# Mutating a minibinder against TssD

The target is TssD, a type VI secretion system tube protein from Prevotellaceae.

Target sequence: MSEIIAMLEISERNFPILAYSMEFSRKTKENCCPCSSTQGGRISLLVPGTPDTFLVEAITNAANKPFKGKLLVSDPASSEMLREILFQDAYLVHYKEECNTSKAVPLQIWITIAARILEIGVALHKNNW

Starting binder: DRKERYFRMYLFMLYAWIEYDLWQIAYTLRQYAKAARALARSSSPGERRFDRKSLRQYERQLRELRKALRRTIRLFRKAERRYERYLRRRRRQ

Folding the sequences together gives this model.
């Protein structure tokens, strides 16, 4: 049925992903006009767990160096890449590991990436940090 | 060349999923073997009950993982055929 698949690349490592979400928002006044700059730059992802401990090492590393990468979402039915999200100067800011041996994917890793720069096609989002 | 980059990347993404599925199957088989050995050595009814439950859970997981692997391999072969067709069409130009 669904042939749409997604993959996360961080520092030349590739992870199949089960889900992702990303939000952009602005505050508004009572008249519903925007009253702040656009807030964004966070990507939340669900990654199936493997013996590769790269992600937990990345969040516990005291050096805390930024990374770059991309999130790819493809649709083979249309032979098109639905999304190619590039992130730069990014940090892993949340890591949650859940294990349930009764599930088909028993080890599940939830992460959040906070990026200074996000690029989606011609759209560009920058944070001031 | 954009279409060629798309096909190559899509095949690579499917290959990453195939590798994941294979790793999961291998891991689950190892856990199944551990539970089977534990059951063979068990002398307590409580231990045997837990070990049998584990074996049944791993068996269900293996069935689902094999289905997922077969599905992903089908998608990979379909993508290979689409890529080959694209290359033939490009050659006519």
């Amino acid at each position: 049925m669904s042939e749409i698949i997604a993959m996360l690349e961080i520092s030349e490592r590739n992870f199949p992903i089960l889900a992702y979400s990303m939000e952009f928002s602005r505050k508004t006044k009572e008249n519903c006009c925007p009253c702040s700059s656009t807030q964004g730059g966070r990507i939340s992802l669900l990654v199936p767990g493997t013996p590769d401990t790269f992600l937990v090492e990345a969040i516990t590393n005291a050096a805390n160096k930024p990374f770059k990468g991309k999130l790819l979402v493809s649709d083979p039915a249309s032979s098109e890449m639905l999304r190619e999200i590039l992130f730069q100067d990014a940090y892993l800011v949340h890591y949650k590991e859940e294990c349930n041996t009764s599930k088909a994917v028993p080890l599940q890793i939830w992460i959040t990436i906070a990026a200074r720069i996000l690029e989606i096609g011609v759209a560009l989002h920058k944070n001031n940090w | 060349d954009r279409k060629e980059r798309y096909f190559r990347m899509y095949l690579f993404m499917l290959y990453a999923w195939i590798e994941y599925d294979l790793w999961q199957i291998a891991y689950t088989l190892r856990q199944y073997a551990k539970a089977a050995r534990a059951l063979a050595r068990s002398s307590s009814p409580g231990e045997r009950r837990f070990d049998r439950k584990s074996l049944r859970q791993y068996e269900r997981q293996l069935r689902e993982l094999r289905k997922a692997l077969r599905r992903t391999i089908r998608l990979f072969r379909k993508a290979e055929r689409r890529y080959e067709r694209y290359l033939r069409r490009r050659r006519r130009q």

Every structure and binding effect described here was predicted by computation, not measured.

## 1. Ala79Thr

Ala79Thr, in the binder's second helix, made binding less likely by the model. Alanine had no lasting contact with the target, and the threonine variant could not be docked reliably. Contacts do not explain this, though β-branched threonine may have suited the helix less well.

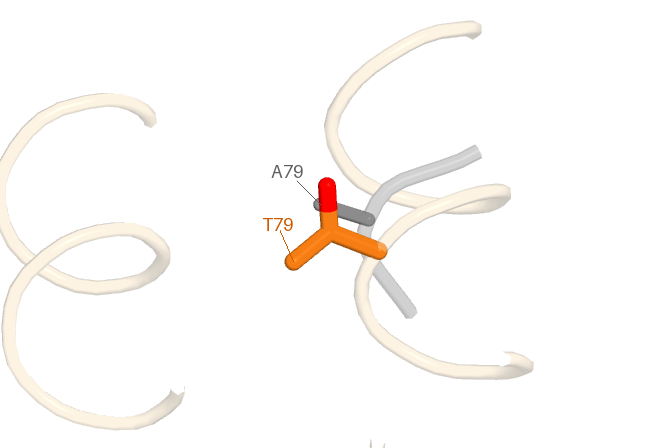
Ala79Thr, with no target residue near enough to draw; close-ups show the old side chain in gray, the new in orange and target residues in blue. Only one of the repeated predictions is pictured each time, with dashes for its possible hydrogen bonds; a bond that most other predictions lack is treated as absent in the text.

## 2. Tyr6Trp

Tyr6Trp, in the first helix, left the predicted chance of binding about the same. Tyrosine had lain against target Ser79, Glu80 and Met81 and hydrogen-bonded to the Asp75 backbone. Tryptophan kept that packing, reached Pro76, and bonded instead to Ser74 and the Glu80 backbone. This apparently even trade was not kept.

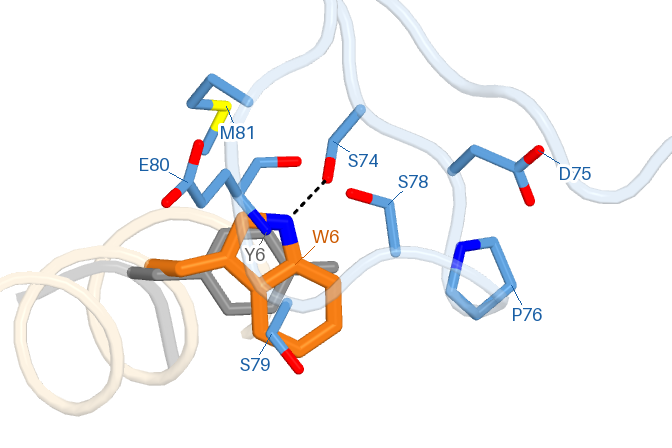
Tyr6Trp beside target Ser74, Asp75, Pro76 and Ser78 to Met81.

## 3. Gln57Asn

With Gln57Asn, in the second helix, the model found binding about as likely as before. Glutamine had only grazed target Thr101, so little seemed lost when the shorter asparagine made no persistent contact. The starting design remained the reference.

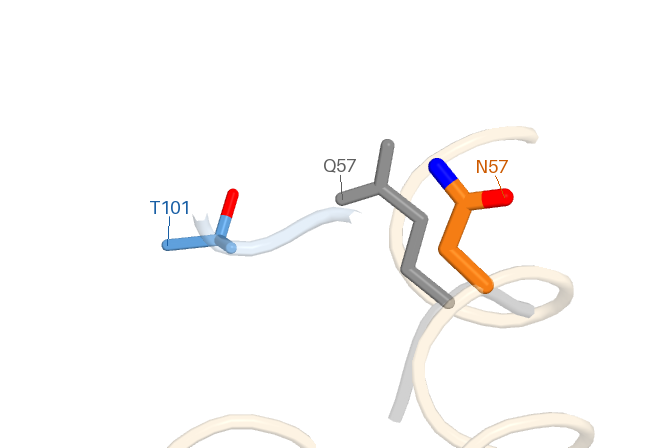
Gln57Asn near target Thr101.

## 4. Tyr10Phe

Tyr10Phe made the binder less likely to bind, by the model. The first-helix tyrosine had rested on target Ile5, Ser74 and Pro76, whereas the phenylalanine variant had no dependable placement. The hydroxyl had shown no hydrogen bond to the target, so the cost of removing it while keeping the ring went unexplained.

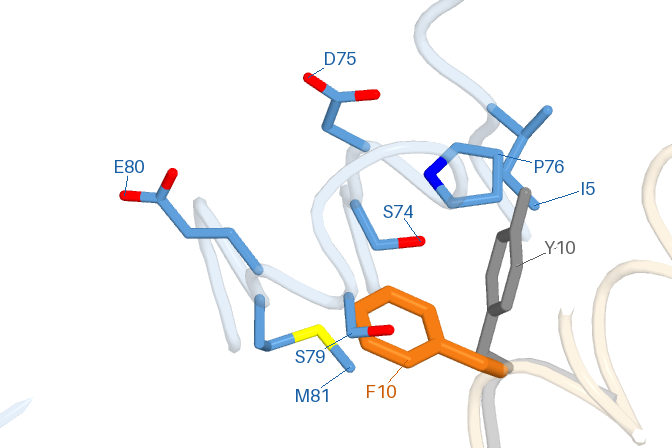
Tyr10Phe among target Ile5, Ser74, Pro76 and their neighbors.

## 5. Lys78Pro

The model judged Lys78Pro less likely to bind. Lysine had formed a salt bridge from the second helix to target Glu3, and with proline the complex became uncertain. Proline has neither a charge nor a backbone NH, so it probably both removed the bridge and disturbed the helix.

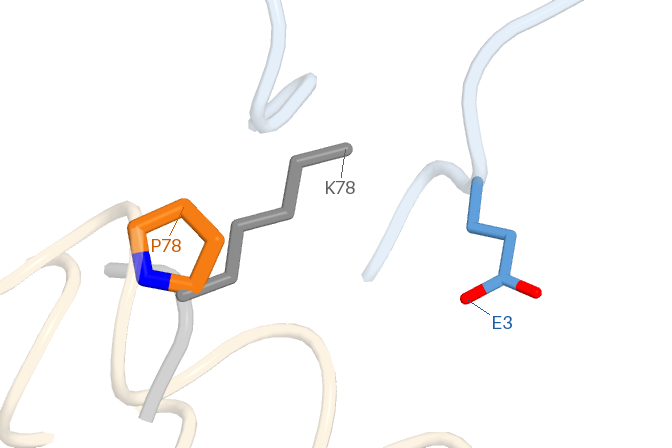
Lys78Pro next to target Glu3.

## 6. Tyr10Ile

Tyr10Ile was more likely to bind, by the model, and became the reference. Isoleucine kept tyrosine's contacts with target Ser74 and Pro76 and exchanged Ile5 for Ser79. Binder Phe7, Met13 and Leu14 gained target Ser79, Val73 and Pro76, respectively, while binder Tyr6 lost its hold on Asp75, Ser79 and Glu80.

Since phenylalanine had fared poorly here, greater hydrophobicity alone was an unlikely explanation. A compact, branched side chain may have let the first helix settle better.

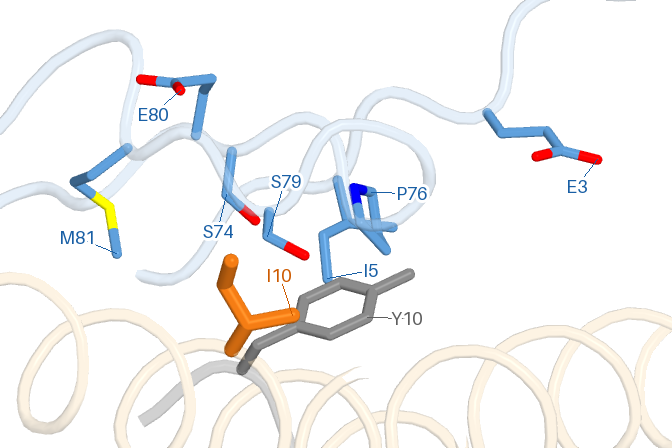
Tyr10Ile with target Ile5, Ser74, Pro76, Ser79 and nearby residues.

## 7. Leu14Tyr

Leu14Tyr made binding far less likely in the model. Leucine, on the first helix, had touched the nonpolar target residues Ile5 and Pro76, and the variant could not be positioned with confidence. A rigid ring with a polar tip was probably a poor fit there.

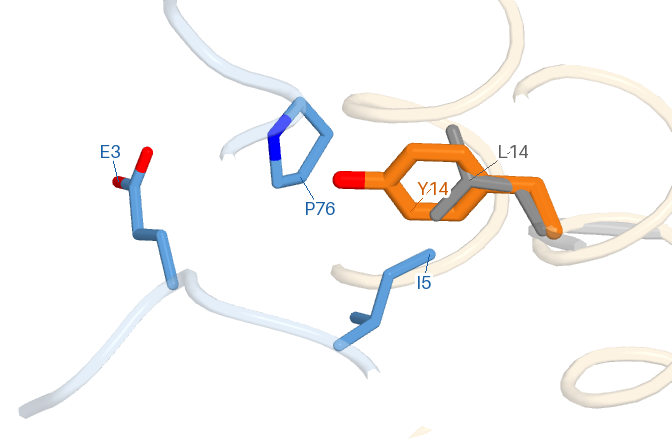
Leu14Tyr near target Glu3, Ile5 and Pro76.

## 8. Met9His

Met9His sharply lowered the modelled likelihood of binding. The first-helix methionine had nestled against target Leu72 and Met81, but histidine yielded no trustworthy complex. That greasy patch presumably suited a flexible, nonpolar chain better than a polar ring.

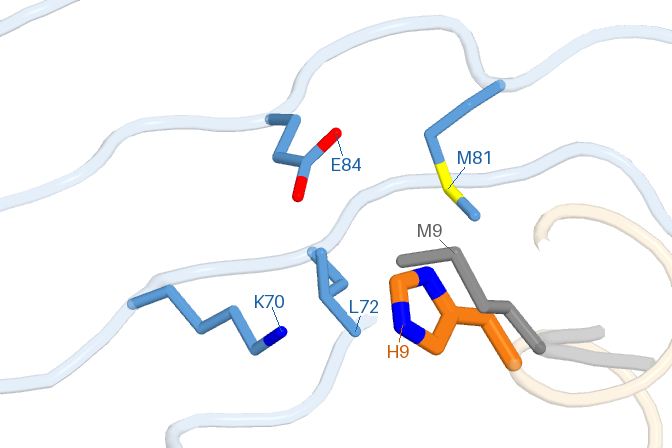
Met9His facing target Lys70, Leu72, Met81 and Glu84.

## 9. Tyr20Ile

By the model, Tyr20Ile was less likely to bind. Both side chains reached from the first helix to target Pro16, Pro48 and Thr50, though a flat ring may have covered the prolines better. Elsewhere, binder Tyr6 gained hydrogen bonds, but binder Arg5 lost its salt bridge to target Glu84, and binder Phe7 and Ile10 lost some packing.

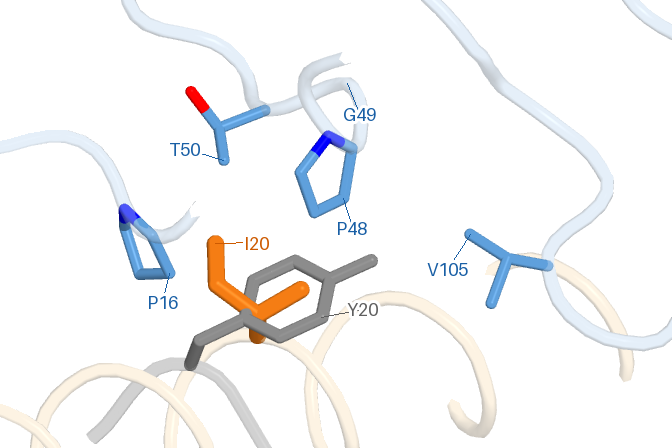
Tyr20Ile by target Pro16, Pro48, Gly49, Thr50 and Val105.

## 10. Phe7Trp

Phe7Trp left the design much less likely to bind, according to the model. The first-helix phenylalanine had leaned on target Ser79, and with tryptophan no reliable arrangement emerged. The larger ring may have crowded the site, although so modest a contact hardly explained the size of the drop.

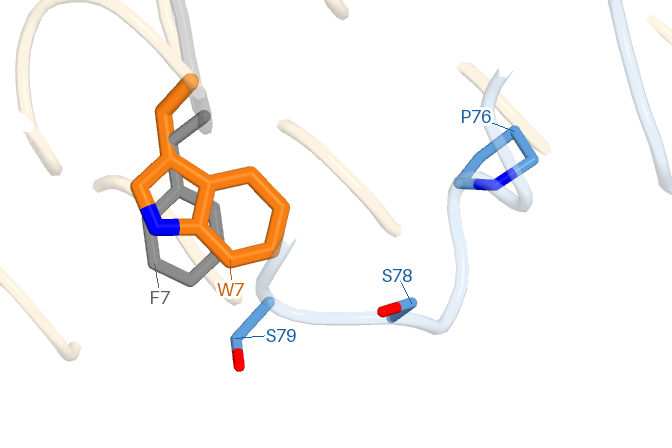
Phe7Trp alongside target Pro76, Ser78 and Ser79.

## 11. Met13Ile

For Met13Ile, predicted binding became far less likely. Methionine had extended from the first helix across the target strands at Ile5 to Met7, Leu72 to Ser74, and Met81. The isoleucine variant's placement was uncertain. Though also hydrophobic, isoleucine is shorter and branches near the backbone, so it probably could not fill the same space.

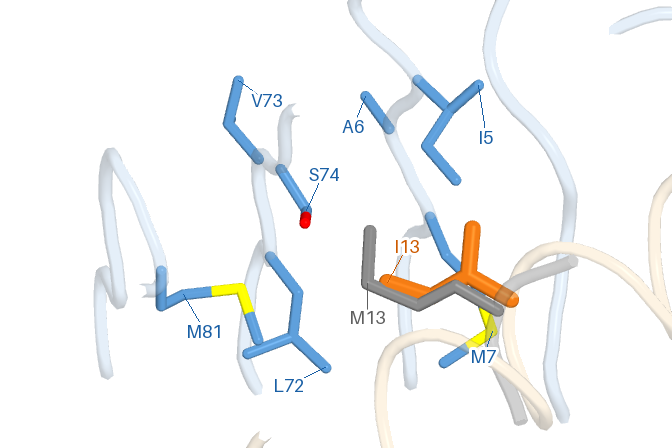
Met13Ile amid target Ile5 to Met7, Leu72 to Ser74, and Met81.

## 12. Trp17His

Trp17His, in the first helix, reduced the chance of binding in the model. Histidine preserved tryptophan's hydrogen bond to the target Ala6 backbone and its contact with Pro16, but lost Ile17 and Leu18. Farther off, the salt bridge from binder Arg5 to target Glu84 disappeared, while binder Arg74 formed one with Glu3. Tryptophan's broad surface seemed to matter beyond its hydrogen bond.

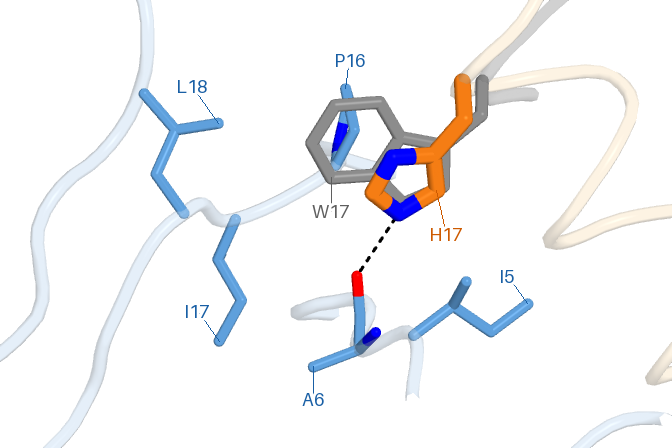
Trp17His with target Ile5, Ala6 and Pro16 to Leu18.

## 13. Tyr6Phe

The Tyr6Phe variant came out less likely to bind, by the model. In the reference, tyrosine touched target Met81; phenylalanine added Ser79 and Glu80, but binder Ile10 and Met13 lost target Ser79 and Val73, respectively. Tryptophan's earlier tolerance hinted that a ring with a polar group suited this position, although the reference tyrosine showed no hydrogen bond.

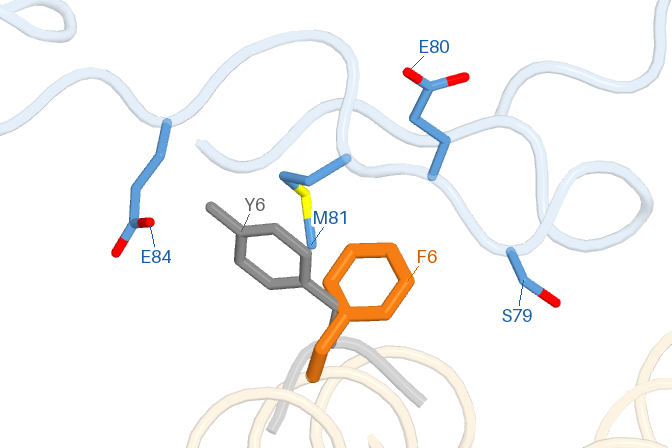
Tyr6Phe against target Ser79, Glu80, Met81 and Glu84.

## 14. Leu14Met

Leu14Met barely changed the modelled likelihood of binding and was not carried forward. Methionine retained target Pro76 but lost Ile5, while binder Tyr6 and Arg82 gained hydrogen bonds to target Glu84 and the Pro76 backbone, respectively. Unlike tyrosine, a pliable nonpolar chain could apparently stand in for leucine.

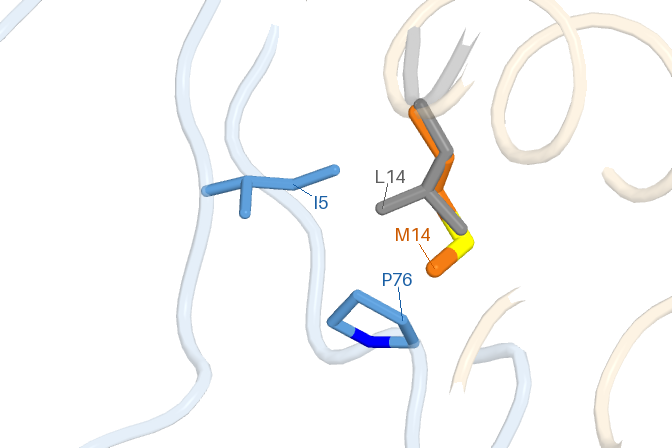
Leu14Met near target Ile5 and Pro76.

## 15. Glu64Tyr

With Glu64Tyr, in the second helix, binding was neither more nor less likely by the model. Glutamate had no regular partner, whereas tyrosine met target Ala104, as did binder Gln61. Binder Met13 lost target Val73. The added contact brought no evident benefit, and the reference stood.

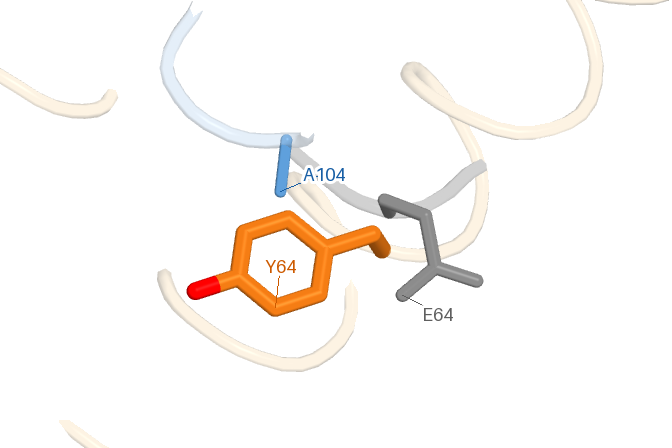
Glu64Tyr beside target Ala104.

## 16. Gln61Asn

Gln61Asn, also in the second helix, was far more likely to bind, by the model, and became the reference. Glutamine had hydrogen-bonded to the backbone of target Thr101; asparagine bonded to the Lys103 backbone instead and rested against Ala104. Binder Gln57 gained packing and a backbone hydrogen bond at target Ser102, and binder Tyr20 exchanged target Pro16 for Val105. The shorter amide probably let this target loop sit more snugly against the binder.

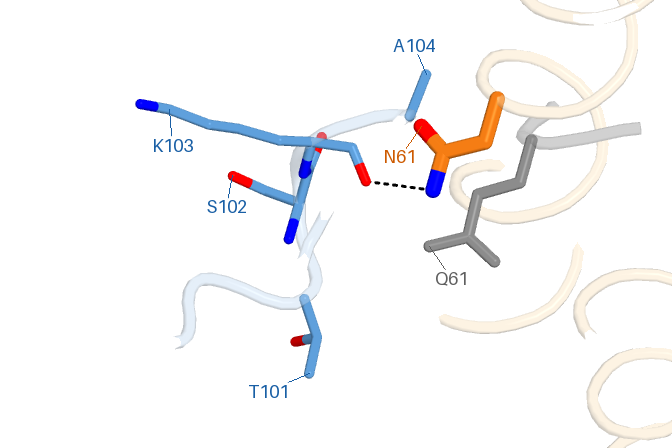
Gln61Asn along the target loop from Thr101 to Ala104.

## The final design

The best design combined Tyr10Ile and Gln61Asn. By the model, it was far more likely to bind than the starting binder, and its interface was predicted with confidence.

Final binder: DRKERYFRMILFMLYAWIEYDLWQIAYTLRQYAKAARALARSSSPGERRFDRKSLRQYERNLRELRKALRRTIRLFRKAERRYERYLRRRRRQ

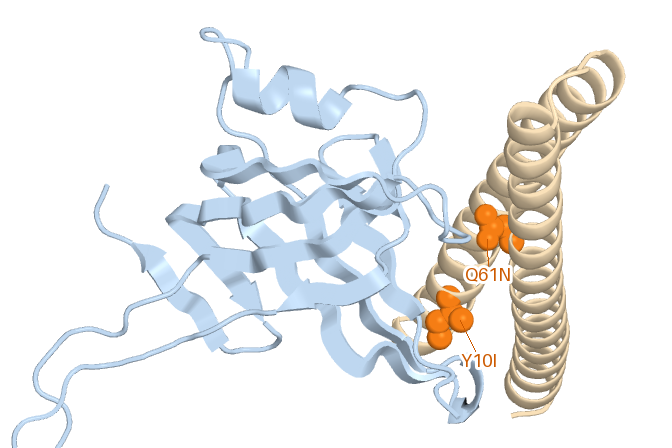
The final complex, with the target in pale blue, the binder in pale orange and the side chains that differ from the start as orange spheres.

## What TssD wants from a binder

The predictions favored a largely hydrophobic first helix: methionines at binder positions 9 and 13 over the target strands around Leu72, compact isoleucine at 10, and leucine or methionine at 14 against target Pro76. Among its aromatics, they preferred tyrosine or tryptophan at 6, phenylalanine at 7, tryptophan at 17 and tyrosine at 20.

On the second helix, they favored a short amide at 61, bonding to the backbone of the target's Thr101 to Val105 loop, with Gln57 alongside. Position 64 tolerated glutamate or tyrosine.

The predictions argued against larger rings at 7, 10 and 14, histidine at 9 or 17, isoleucine at 13 or 20, phenylalanine at 6, and the helix-unfriendly proline at 78 and threonine at 79.